The target was human serine/threonine-protein phosphatase CPPED1: MSAAEAGGVFHRARGRTLAAFPAEKESEWKGPFYFILGADPQFGLIKAWSTGDCDNGGDEWEQEIRLTEQAVQAINKLNPKPKFFVLCGDLIHAMPGKPWRTEQTEDLKRVLRAVDRAIPLVLVSGNHDIGNTPTAETVEEFCRTWGDDYFSFWVGGVLFLVLNSQFYENPSKCPSLKQAQDQWLDEQLSIARQRHCQHAIVFQHIPLFLESIDEDDDYYFNLSKSTRKKLADKFIHAGVKVVFSGHYHRNAGGTYQNLDMVVSSAIGCQLGRDPHGLRVVVVTAEKIVHRYYSLDELSEKGIEDDLMDLIKKK

The starting nanobody, numbered sequentially along its chain, was: QVQLQESGGGLVQPGGSLRLSCAASGFEFDYHWMSWVRQAPGEGREWVSSISMKGEWKYYADSVKGRFTIARDNVKNTLYLLMDSLKSDDTAVYYCARLFHHGWTHDSWGQGTQVTVSS

All structures and changes in binding described here were predicted computationally, not measured.

The first mutant carried p.Met53Asn in CDR2, where the methionine had rested against Gly272 in a target loop. It scored below the starting nanobody, which remained the working design. Asn53 hydrogen-bonded to the backbone of Gly272, but the binder's Trp47 and Trp57 lost some packing, which may have outweighed the new bond.

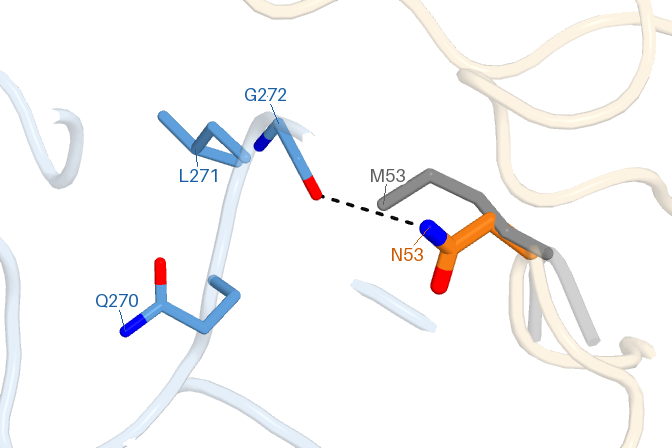
The p.Met53Asn site, with the old side chain in gray, the new one in orange and target Gln270, Leu271 and Gly272 in blue. Each close-up shows one of several predicted models, with close polar atoms joined by dashes; the description keeps to bonds found in a majority of the models.

Next, p.Met53Lys put a positive charge in place of the same methionine beside target Gly272. The calculation strongly disfavored it, and no reliable binding pose emerged. One possible cause was repulsion from nearby target Arg273.

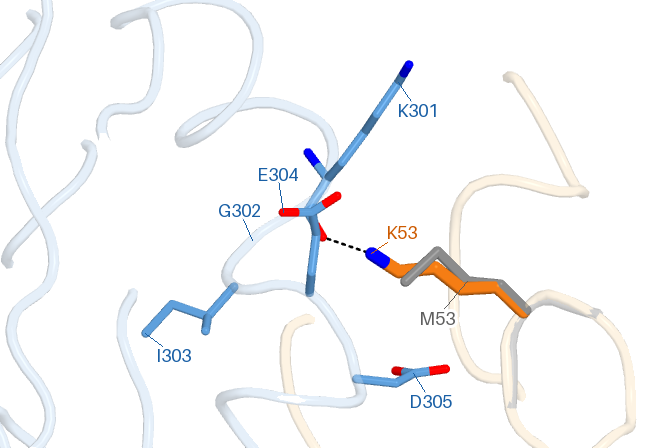
The p.Met53Lys site with target Lys301 to Asp305, the old binder overlaid on the new pose.

With p.Met53Gln, the methionine lying on target Gly272 gave way to a neutral amide of similar length. This mutant was predicted to bind better and became the working design. Gln53 hydrogen-bonded to the target backbone at Gln270 and Gly272. Being one carbon longer than asparagine, glutamine probably reached this loop without pulling its neighbors out of place. The salt bridge from binder Lys65 to target Glu60 disappeared with either amide, so it did not explain their different outcomes.

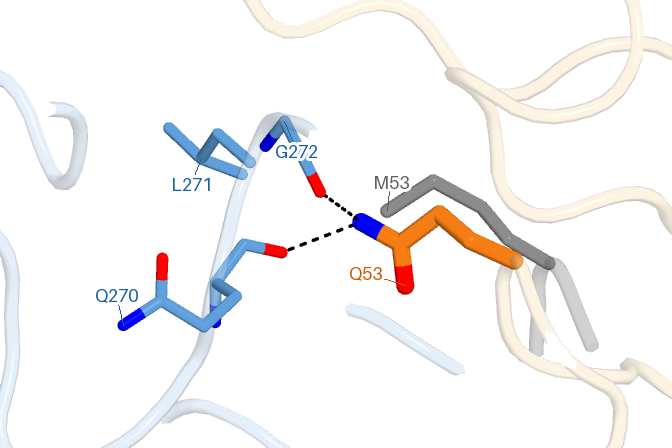
The p.Met53Gln replacement beside target Gln270, Leu271 and Gly272.

In CDR1, p.Trp33Arg replaced a ring that lay against Ile46, Trp49 and Ser50 on a target helix. The replacement was predicted to be severely damaging, and the nanobody could not be placed with confidence. A flexible, charged side chain was probably a poor cover for this largely nonpolar patch.

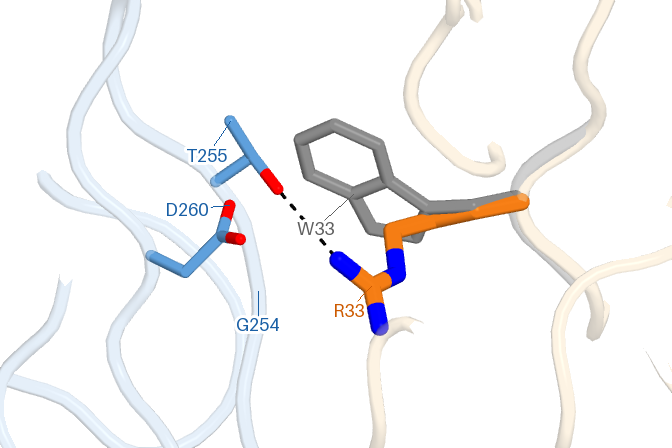
The p.Trp33Arg site with target Gly254, Thr255 and Asp260, the old binder overlaid on the new pose.

The CDR2 replacement p.Tyr59Gln removed another ring lying on that helix, where it had contacted target Ile46, Lys47 and Ser50. This mutant scored far below the working design and had no dependable pose. Glutamine could still offer hydrogen bonds, so the missing feature was likely tyrosine's broad, flat face.

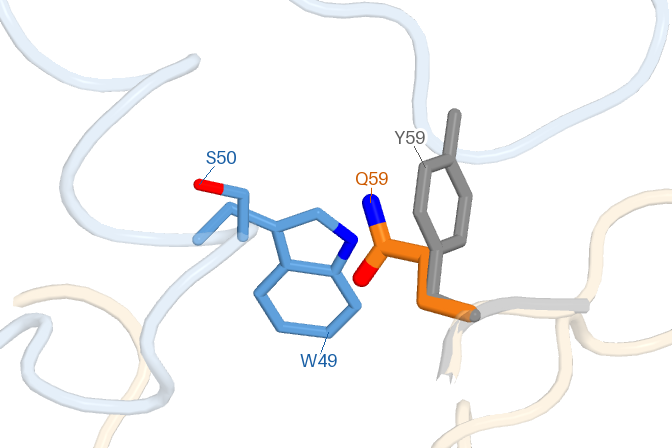
The p.Tyr59Gln site with target Trp49 and Ser50, the old binder overlaid on the new pose.

In CDR3, p.His101Tyr exchanged a histidine that touched target Phe221, Arg250 and Leu271 and hydrogen-bonded to Arg250. The change was expected to enhance affinity and was carried forward. Tyr101 kept the packing but gave up the hydrogen bond, while the binder's His102 gained one to target Asp218. The larger ring may have filled the space between these target loops better and helped position its neighbor.

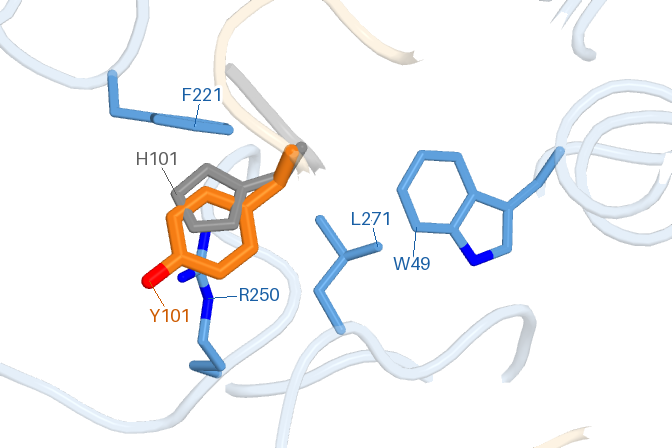
The p.His101Tyr replacement among target Trp49, Phe221, Arg250 and Leu271.

Further along CDR3, p.Trp104Met altered a residue nestled among target Leu45, Trp49, Cys54, Tyr220, Phe221 and Leu271. The mutant was predicted to bind much worse. Met104 lay against target Thr51 and Gly52 instead, the binder's Tyr101 shifted toward target Trp49 and Tyr220, and its His102 let go of target Asp218. Hydrophobicity alone seemed insufficient: the pocket apparently needed tryptophan's bulk and rigidity to hold the loop in place.

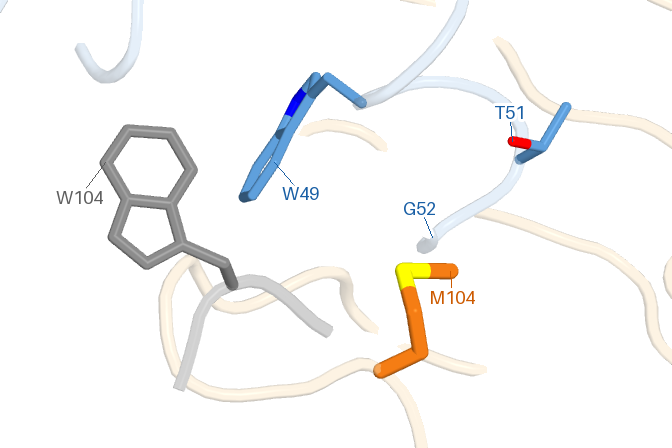
The p.Trp104Met site with target Trp49, Thr51 and Gly52, the old binder overlaid on the new pose.

A double mutant combined p.Trp57Arg and p.Tyr59Leu in CDR2. Trp57 had covered target Ile46, Gln63, Leu67 and His276, and Tyr59 had lain along target Ile46, Lys47 and Ser50. The pair was heavily disfavored by the calculation, which found no convincing complex. Lost aromatic packing around target Ile46 was a plausible cause, though neither replacement was tested alone.

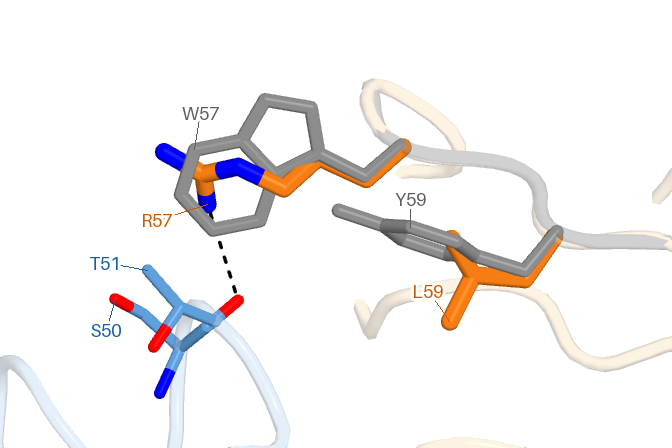
The p.Trp57Arg and p.Tyr59Leu sites with target Ser50 and Thr51, the old binder overlaid on the new pose.

The same rings flanking target Ile46 were then changed by p.Trp57Lys and p.Tyr59His. Together these were expected to reduce affinity sharply, and the pose was again uncertain. A charged chain and a smaller, more polar ring presumably could not reproduce the original packing, but their separate effects remained unknown.

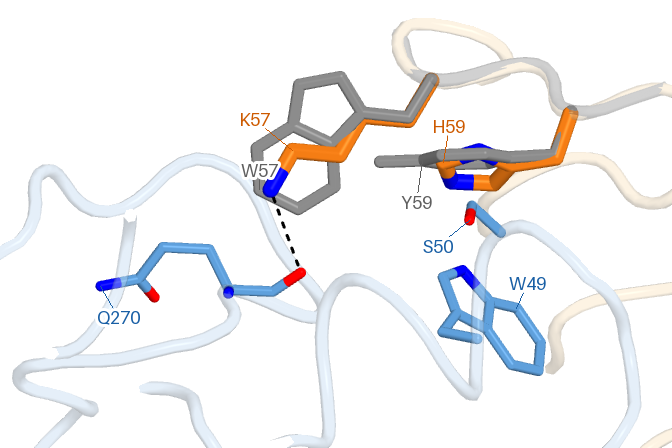
The p.Tyr59His and p.Trp57Lys sites with target Trp49, Ser50 and Gln270, the old binder overlaid on the new pose.

Another mutant paired p.Trp57Tyr with p.His102Arg. The tryptophan had contacted target Ile46, Gln63, Leu67 and His276, while the histidine had hydrogen-bonded to target Asp218. This mutant scored above the working design, and both replacements were kept. Tyr57 no longer reached Ile46 or Leu67, but stayed against Gln63 and His276 and added a hydrogen bond to the latter. Arg102 formed a salt bridge with Asp218. The hydroxyl-bearing ring, the charge pairing or both could have supplied the gain.

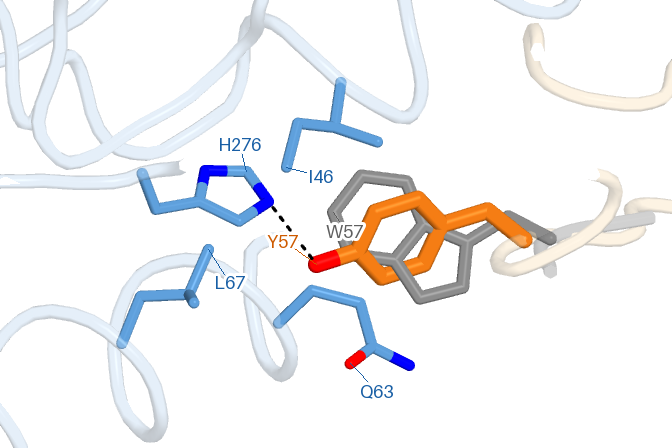
The p.Trp57Tyr replacement with target Ile46, Gln63, Leu67 and His276.

Back in CDR2, p.Gln53Glu turned the amide that bonded to the backbone of target Gln270 and Gly272 into an acid of nearly the same shape. It was predicted to be highly damaging. Glu53 only grazed Gly272, and the binder's Glu28 and Asp30 lost their salt bridges to target Arg273, although some contacts formed elsewhere. Unlike glutamine, charged glutamate cannot donate hydrogen bonds to backbone carbonyls, which probably explained the difference.

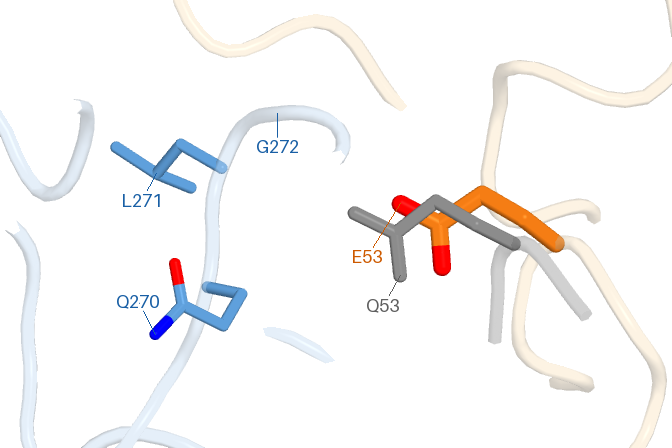
The p.Gln53Glu replacement beside target Gln270, Leu271 and Gly272.

The CDR3 replacement p.His106Ser shortened a side chain that only brushed target Thr51 and Gly52. This mutant was predicted to bind worse and was set aside. Ser106 made no lasting contact with the target. New contacts appeared in CDR1 and CDR2, but the binder's Tyr101, Arg102 and Trp104 parted from target Arg250, Asp218 and Leu45, respectively. His106 may therefore have mattered by supporting the shape of CDR3.

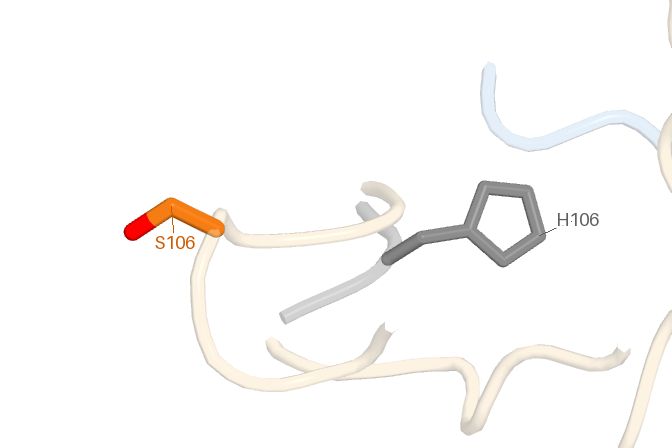
The p.His106Ser site, with the old binder overlaid on the new pose and no target residue near enough to draw.

In the next mutant, p.Asp30Asn neutralized a CDR1 salt-bridge partner of target Arg273, and p.Tyr57Trp restored tryptophan where tyrosine had met target Gln63 and His276. The combination scored far below the working design and yielded no trustworthy pose. Because Trp57 had been compatible with well-defined complexes earlier, the lost charge was the likelier cause, although no mutant isolated it.

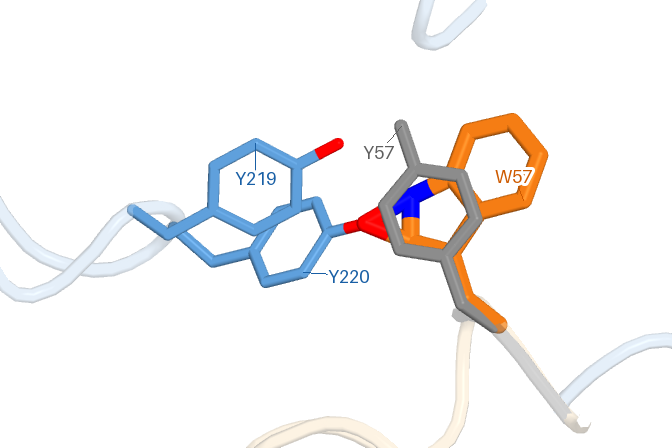
The p.Tyr57Trp site with target Tyr219 and Tyr220, the old binder overlaid on the new pose.

With p.Ser50Tyr, a large ring replaced the binder's CDR2 serine, which had sat against the target's own Ser50 and hydrogen-bonded to its backbone. The change was expected to reduce affinity greatly, and the calculation settled on no clear pose. There was probably no room for tyrosine so close to the target helix.

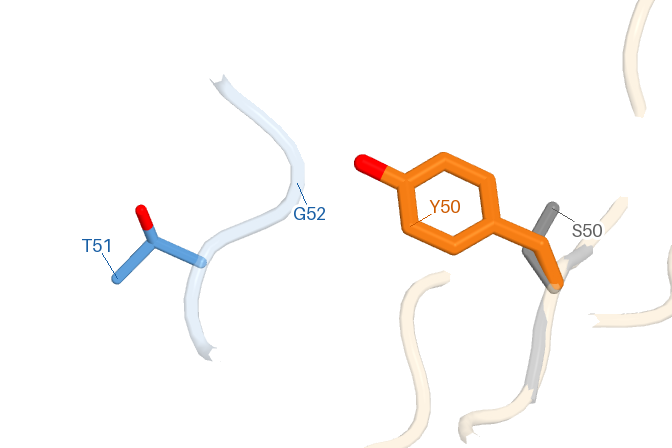
The p.Ser50Tyr site with target Thr51 and Gly52, the old binder overlaid on the new pose.

The best design of the series carried p.Met53Gln, p.Trp57Tyr, p.His101Tyr and p.His102Arg, and was predicted to bind far better than the starting nanobody, with a confidently modelled interface.

Its sequence was: QVQLQESGGGLVQPGGSLRLSCAASGFEFDYHWMSWVRQAPGEGREWVSSISQKGEYKYYADSVKGRFTIARDNVKNTLYLLMDSLKSDDTAVYYCARLFYRGWTHDSWGQGTQVTVSS

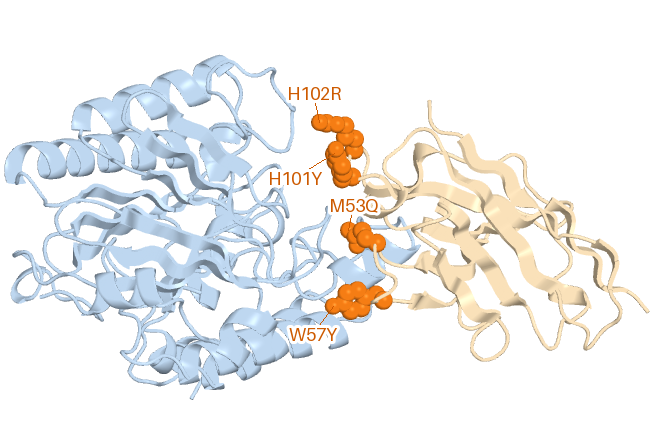
The whole final complex, with the target in pale blue, the binder in pale orange and the side chains that differ from the start as orange spheres.

Overall, the predictions favored a binder with an aromatic core. Its Trp33 and Tyr59 covered the target helix from Ile46 to Ser50, supported by its Trp47 and Leu99, with a small serine at binder position 50. In CDR3, Trp104 filled the hydrophobic pocket between that helix and the neighboring loops, and tyrosine was preferred to histidine at position 101, against target Phe221, Arg250 and Leu271.

Around this core, the calculations favored closely matched polar groups: glutamine at binder position 53 to reach the target backbone at Gln270 and Gly272, and, as a pair, Tyr57 against target His276 and Arg102 opposite target Asp218. The binder's acidic Glu28 and Asp30, facing target Arg273, also appeared worth keeping, as did its His106 despite little direct contact. The predictions argued against trading the core rings for flexible or charged side chains, adding bulk at binder position 50, and placing a shorter amide or a charge of either sign at position 53.